# Shaping a nanobody against porphobilinogen deaminase

The target is porphobilinogen deaminase from Gammaproteobacteria.

Target sequence: MDDQRVRALLAPLNHHETATRIFCERAMNNRLQGGCQVPIGSYSELQGDQIWLRALVGEPDGSKMVRGEITGPAIDGEALGTQLAEQLLADGAKEILDELYGNA

Starting nanobody, numbered sequentially along the chain: QVQLVESGGGLVQPGGSLRLSCAASGFSFDETIHNWYRQVPGQGLEWVTSIFSPLNINYADSVKGRFTVSRDNPKSTVSLQMNSLKPEDTGVYYCMAWSFGRDEEPHWGQGTQVTVSS

Structure prediction before any mutation:
């Protein structure tokens, strides 16, 4: 088998960009999902060496949401994901999560 | 105009399966998070699952391992495969979508009835 040709067809750009986005989005989601069951979603886009991450946390009944975004170097994607989660918590997502876990 | 239409509900015996579909139109399907909710008789609206991508899926504990959500972006549909159904899964199932950064209000479907009974 032509290993060099197969490696070229699996070019790192395609896999690397997908992995970069996944790790960024997972870092955001994981910071928020410490045992809670709420609507949480994130979406990222790469533009050169930058990543743009958007996310939301919704009330369990779907009545309202907290949303935000962050941009930075794609190499920092996991840290950016965690940072966006902290922003969402400060912006009202903490109250949503606290209602799920008890009287806040 | 945004529209979400659920289908696939019906009557099924305990232990059975159903597959729900949510057809979406009037918005950019790729930039939305899709959700399934259910209205269980005598209870409020209950979140069931959320999906943006195959690697960004969350389930309520009550349905983990039994329900599988998927999306088909070319067909603008979201599906919910429900296996090992129980009487407590009975309810009206709604799909709902939120757009990232474009529209703050959720878009709801009209619902489809699922009844799990002997």
């Amino acid at each position: 088998m032509d290993d060099q040709r197969v490696r070229a067809l699996l070019a790192p750009l395609n896999h690397h960009e997908t992995a970069t986005r996944i790790f960024c989005e997972r870092a955001m989601n994981n910071r928020l999902q410490g045992g809670c069951q709420v609507p949480i979603g994130s979406y990222s886009e790469l533009q050169g060496d930058q990543i743009w991450l958007r996310a939301l946390v919704g009330e369990p009944d779907g009545s309202k949401m907290v949303r935000g975004e962050i941009t930075g170097p794609a190499i920092d994607g996991e840290a950016l994901g965690t940072q966006l989660a902290e922003q969402l918590l400060a912006d009202g997502a903490k109250e949503i999560l606290d209602e799920l876990y008890g009287n806040a | 105009q945004v529209q979400l239409v659920e289908s696939g509900g019906g009557l099924v015996q305990p232990g059975g399966s159903l597959r729900l579909s949510c057809a979406a139109s009037g918005f950019s399907f790729d930039e939305t998070i899709h959700n399934w909710y259910r209205q269980v008789p005598g209870q409020g609206l209950e979140w069931v699952t959320s999906i943006f991508s195959p690697l960004n899926i969350n389930y309520a504990d009550s349905v983990k391992g039994r329900f599988t959500v998927s999306r088909d972006n070319p067909k603008s549909t979201v599906s919910l495969q429900m296996n090992s159904l129980k009487p407590e899964d009975t309810g009206v199932y709604y799909c709902m979508a939120w757009s990232f950064g474009r529209d703050e209000e959720p878009h709801w479907g009209q619902g489809t009835q699922v009844t799990v009974s002997s």

All structures and binding outcomes here are computer predictions, and none has been measured.

## CDR2 beside the target helix

What does L55I, in the binder's CDR2, do to the starting design?

Result: Predicted affinity is essentially unchanged. Both isomers rest against target Ile22, so this hydrophobic contact seems indifferent to where the side chain branches. The starting design remains the baseline.

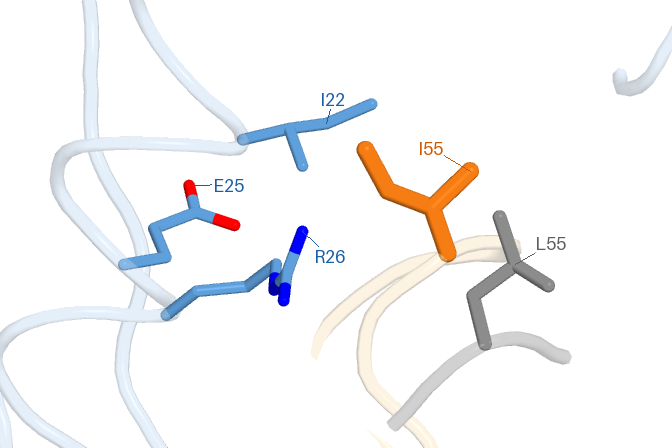
L55I near target Ile22, Glu25 and Arg26, with the old side chain gray, the new one orange and target residues blue. Throughout, dashed lines are the polar contacts of just the one model drawn; the discussion ignores those that don't recur across predictions.

How does CDR2 respond to N56F together with I57P?

Result: Predicted affinity rises sharply, and this design becomes the baseline. Binder Asn56 hydrogen-bonds to target Asn29 and Ser42, whereas Phe56 lies along Glu25, Arg26 and Asn29 of the helix. Even polar side chains offer carbon surfaces that a ring can cover. Position 57 makes no lasting target contact before or after, but proline may stiffen the loop, so neither replacement can take sole credit.

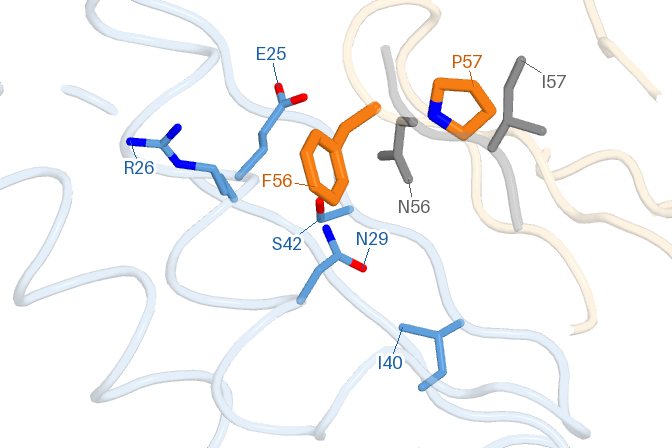
N56F and I57P with target Glu25, Arg26, Asn29, Ile40 and Ser42.

## Rings over the target's strands

What happens with F100I in CDR3?

Result: The modelled interaction gets weaker, so the baseline stands. Binder Phe100 spreads over target Arg54, Ala55, Arg67 and Gly68, and its backbone hydrogen-bonds to Arg67. Isoleucine gives these up and touches Leu56 instead. A flat ring probably suits this arginine-lined surface better than a short, branched chain.

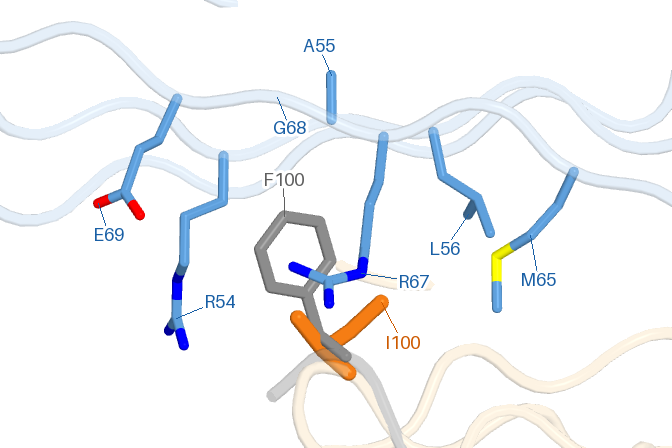
F100I among target Arg54, Ala55, Leu56, Arg67 and Gly68.

How does a design with F52I, F56M and Y59F, all in CDR2, compare?

Result: It ranks far lower and is dropped. Binder Ile52 keeps target Gly41, Ser42 and Tyr43 but loses Arg54, while Met56 keeps Glu25 and Arg26 but loses Asn29. Position 59 only grazes the target either way. Binder Ser53 also loses its backbone hydrogen bond to target Ser42. Removing both rings may loosen the loop, though their effects cannot be separated.

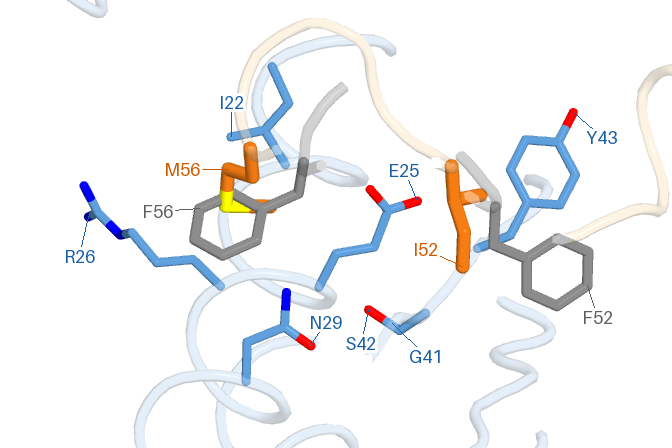
F52I and F56M beside target Glu25, Arg26, Asn29, Gly41, Ser42 and Tyr43.

What follows from N35W in CDR1 and W98E in CDR3?

Result: The pair is predicted to be severely damaging and is discarded. No reliable bound arrangement emerges, so only the old contacts offer clues. Binder Trp98 covers target Pro39, Leu56, Gly58, Gly62 and Met65, a largely nonpolar patch that would poorly compensate a buried glutamate. Tryptophan at 35, where asparagine just brushes target Pro39, could also crowd the interface.

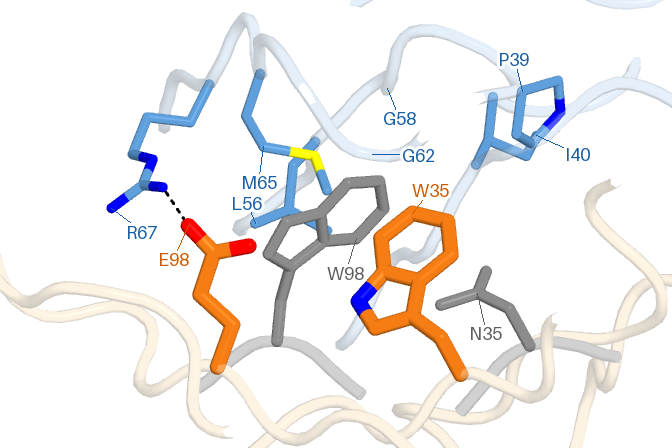
W98E and N35W with target Pro39, Leu56, Gly58, Gly62 and Met65.

## CDR2 along the strand edge

Where does N35L in CDR1, combined with S53T in CDR2, leave the design?

Result: Predicted affinity falls steeply, and neither replacement is kept. Binder Leu35 makes fuller contact with target Pro39. However, Ser53 hydrogen-bonds to target Glu25, pairs backbone to backbone with Ser42 and rests on Tyr43, while Thr53 loses the bonds and only skims the surface. Its extra methyl may disturb a close fit, although Leu35 could share the blame.

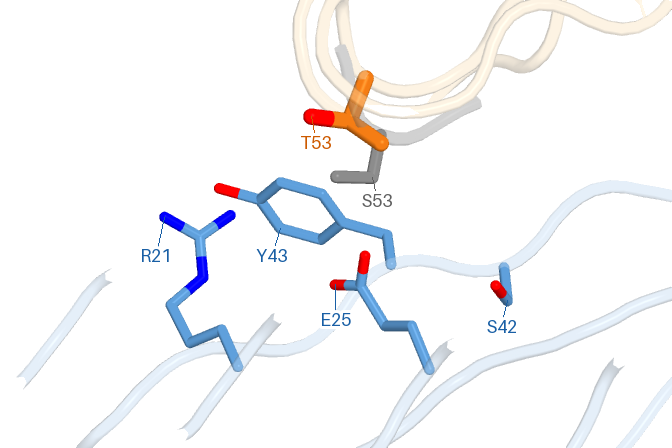
S53T near target Arg21, Glu25, Ser42 and Tyr43.

And what of S53R alone?

Result: The modelled interaction gets much weaker, leaving the baseline in place. Binder Arg53 forms a salt bridge with target Glu25, but it also approaches the like-charged Arg21, and the backbone bond to Ser42 disappears. Both larger residues tried here lose that bond, suggesting that serine's small size lets the backbones meet.

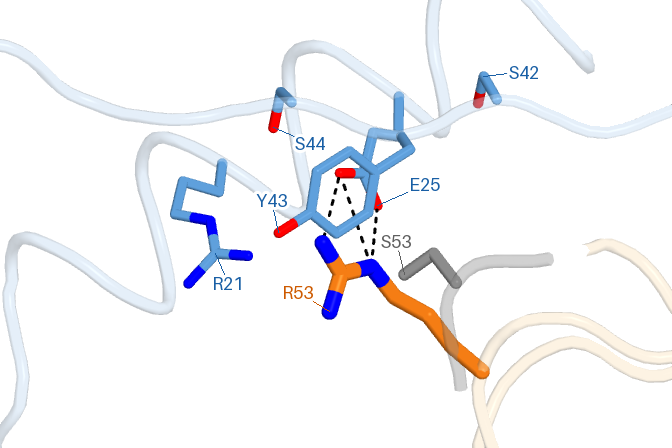
S53R with target Arg21, Glu25, Ser42 and Tyr43.

What does S50V, at the start of CDR2, change?

Result: Predicted affinity increases, making this design the baseline. Both side chains sit against target Pro39, but valine presents a nonpolar surface that likely suits the proline ring better than a hydroxyl does. Other contacts shift too: binder Phe52 reaches target Leu56, and binder Asn58 reaches target Gly35.

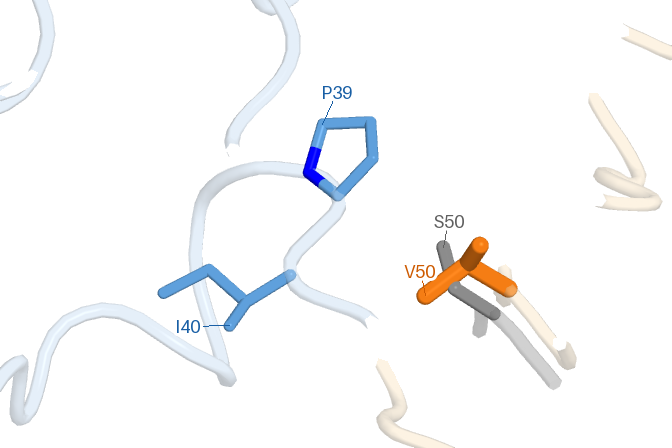
S50V beside target Pro39 and Ile40.

How does the neighboring CDR2 replacement F52M fare?

Result: This design ranks far lower and is set aside. Binder Met52 still meets target Gly41, Ser42 and Tyr43, but it lacks phenylalanine's contacts with Arg54 and Leu56. Binder Asn58 also loses its hydrogen bond to target Asn29. The rigid ring appears to bridge neighboring strands in a way that a flexible chain does not.

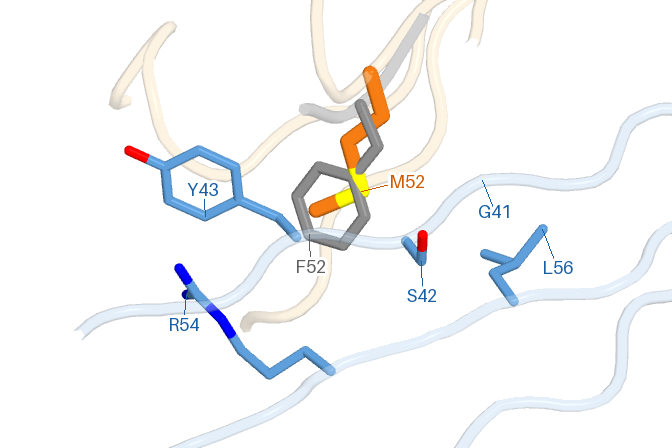
F52M over target Gly41, Ser42, Tyr43, Arg54 and Leu56.

## CDR3 and the other loops across the sheet

What is the effect of S99V in CDR3?

Result: It is predicted to be tolerated, without benefit, and the baseline keeps serine. Binder Ser99 only brushes target Met65 and Arg67, and valine just grazes Met65. Added hydrophobicity presumably gains little when there is almost nothing to bury it against.

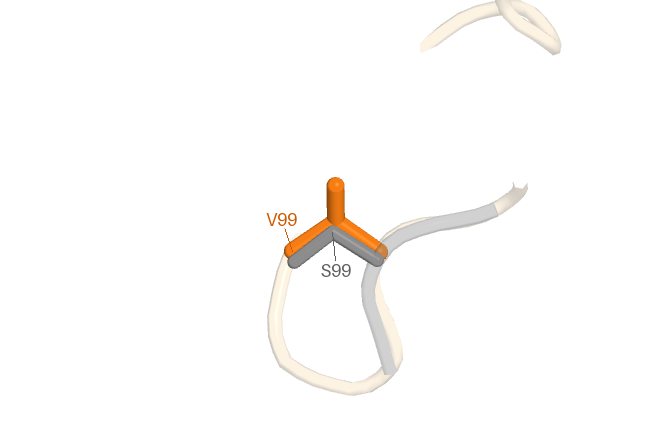
S99V, with no target residue close enough to be drawn.

Back in CDR2, what does F52W do?

Result: Predicted affinity decreases greatly, so phenylalanine stays. Binder Trp52 leaves the strands altogether and meets target Glu25 and Asn29 on the helix in a changed pose. Taken with the methionine result, this suggests that the site selects for phenylalanine's particular size and shape.

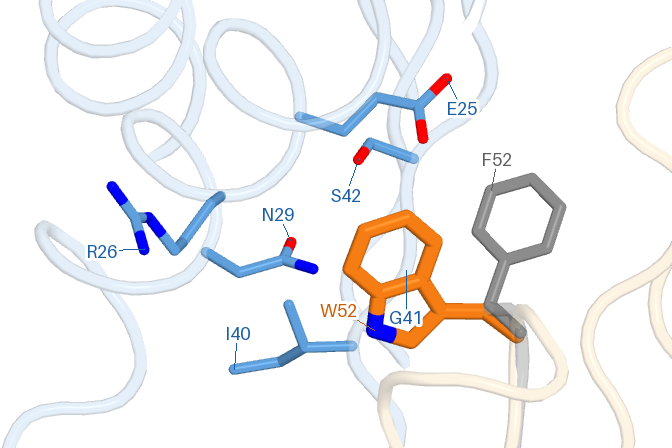
F52W near target Glu25, Asn29, Gly41 and Ser42, with the old binder laid onto the new pose.

How do I33M in CDR1 and S99F in CDR3 perform together?

Result: The modelled interaction gets weaker, and the pair is not retained. Binder Met33 keeps target Leu56 but trades Met65 for Gly41, while Phe99 makes a backbone hydrogen bond to target Arg67 without gaining side-chain packing. Binder Trp98 loses target Leu56 and Lys64, so either replacement may be unsettling that ring.

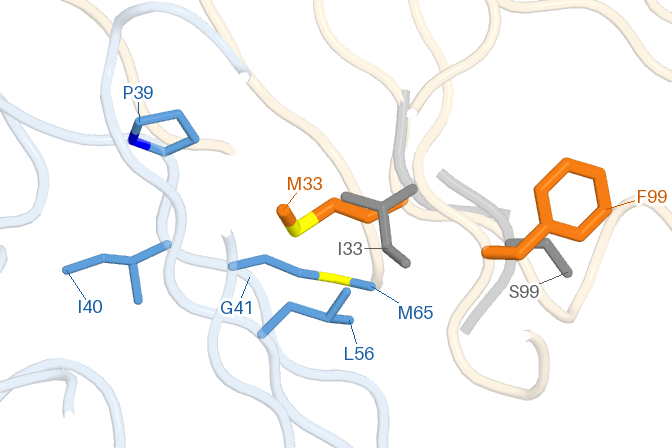
I33M and S99F with target Pro39, Gly41, Leu56 and Met65.

What about F100W in CDR3?

Result: The design ranks about level with the baseline, which is retained. Binder Trp100 preserves the packing on target Arg54, Arg67 and Gly68 and the backbone bond to Arg67, exchanging Glu69 for Ala55. Unlike position 52, this site seems to accept either ring.

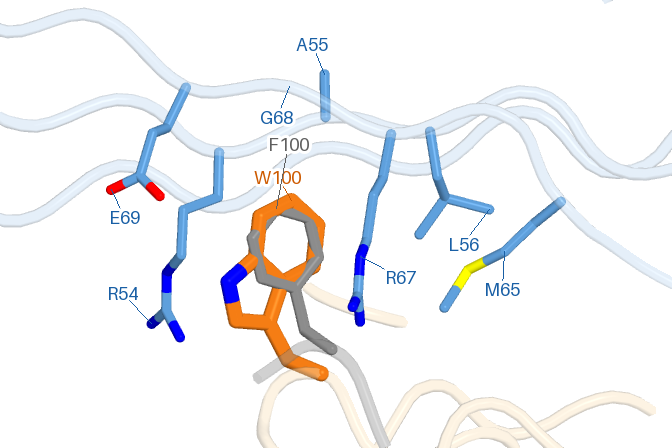
F100W among target Arg54, Ala55, Arg67, Gly68 and Glu69.

What comes of pairing N58F in CDR2 with S99P in CDR3?

Result: Predicted affinity falls a long way, and the baseline holds. Binder Asn58 hydrogen-bonds to target Asn29 and the Ile40 backbone; phenylalanine touches both but cannot supply those bonds. Pro99 makes a backbone bond to target Arg67, yet binder Trp98 loses target Pro39. Lost polar pairing and a constrained CDR3 are both plausible causes.

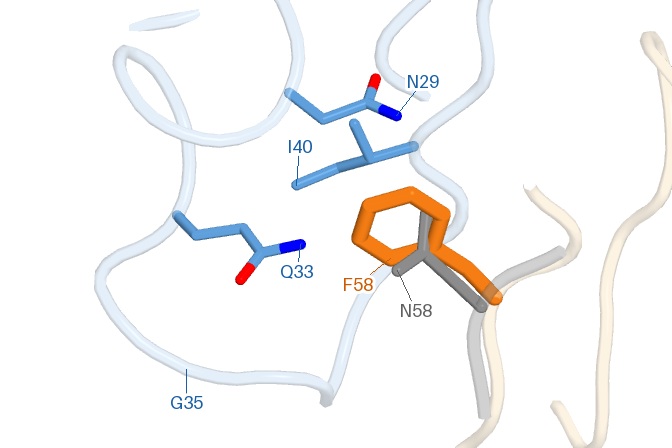
N58F near target Asn29, Gly35 and Ile40.

How does the binder take F52M and F56Y in CDR2 with P106Y in CDR3?

Result: The combination is predicted to be highly damaging and is not carried forward. The model finds no convincing complex in which to inspect new contacts. In the baseline, binder Phe52 spans the strands, Phe56 lies on the helix and Pro106 touches target Ser63. F52M alone is very costly, so this outcome says little about either tyrosine.

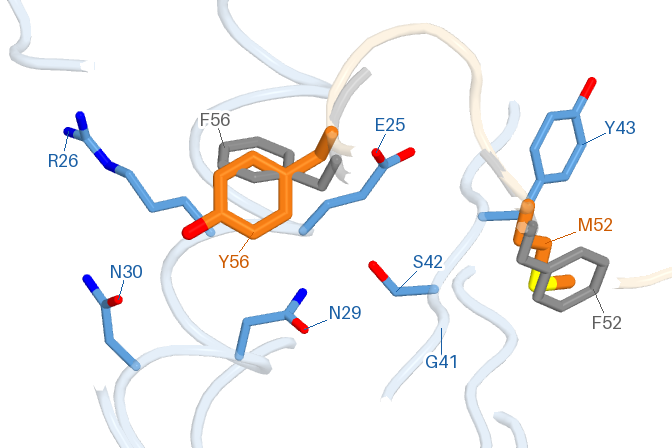
F52M and F56Y with target Glu25, Arg26, Asn29, Gly41, Ser42 and Tyr43.

What happens when F56Y in CDR2 joins F100W and E104I in CDR3?

Result: The modelled interaction gets stronger, and this design becomes the baseline. Binder Tyr56 stays on target Glu25 and Arg26, trading Ile22 for Asn29, and Trp100 keeps its hold on the strands. Ile104 gives up glutamate's salt bridge with target Arg67 but packs against both Arg67 and Met65. Since F100W alone makes little difference, the gain may come from the other replacements or from the combination.

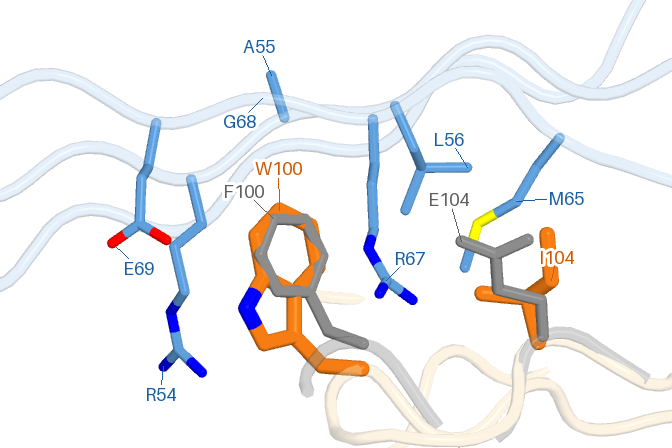
F100W and E104I with target Arg54, Ala55, Met65, Arg67 and Gly68.

## The whole interface

That last design is the best overall and ranks far higher than the start, with a confidently predicted interface. It carries S50V, N56Y (by way of phenylalanine), I57P, F100W and E104I.

Final sequence: QVQLVESGGGLVQPGGSLRLSCAASGFSFDETIHNWYRQVPGQGLEWVTVIFSPLYPNYADSVKGRFTVSRDNPKSTVSLQMNSLKPEDTGVYYCMAWSWGRDIEPHWGQGTQVTVSS

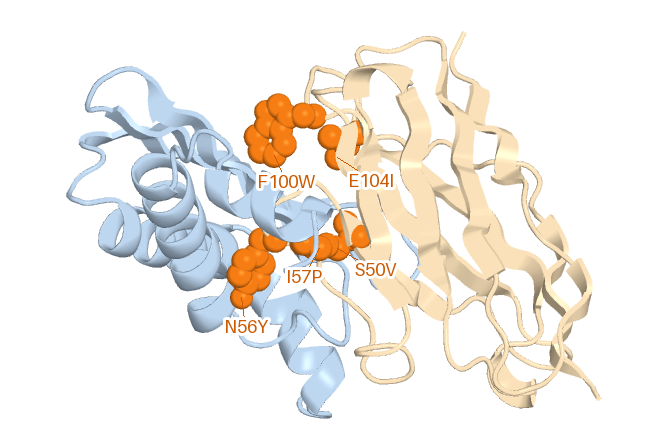
The final complex, with the target pale blue, the binder pale orange and side chains that differ from the start as orange spheres.

The predictions favor a binder that lays rings across this target: phenylalanine specifically at 52 over the strands, phenylalanine or tryptophan at 100 beside target Arg54 and Arg67, and an aromatic at 56 on the helix, tested only alongside Pro57. Binder Trp98 covers the nonpolar patch around target Leu56 and Met65, while Val50 and framework Trp47 meet target Pro39. Isoleucine at 104 fits too, so the salt bridge there appears dispensable.

They also favor keeping small, polar Ser53 and Asn58 to hydrogen-bond with the target's strand edge and helix. Binder positions 55 and 99 tolerate modest changes without gain. The changes to avoid are swapping out Phe52, enlarging Ser53 and removing the ring at 100. Charge at 98 and bulk at 35 or 58 also look risky, though each is tested only in combination.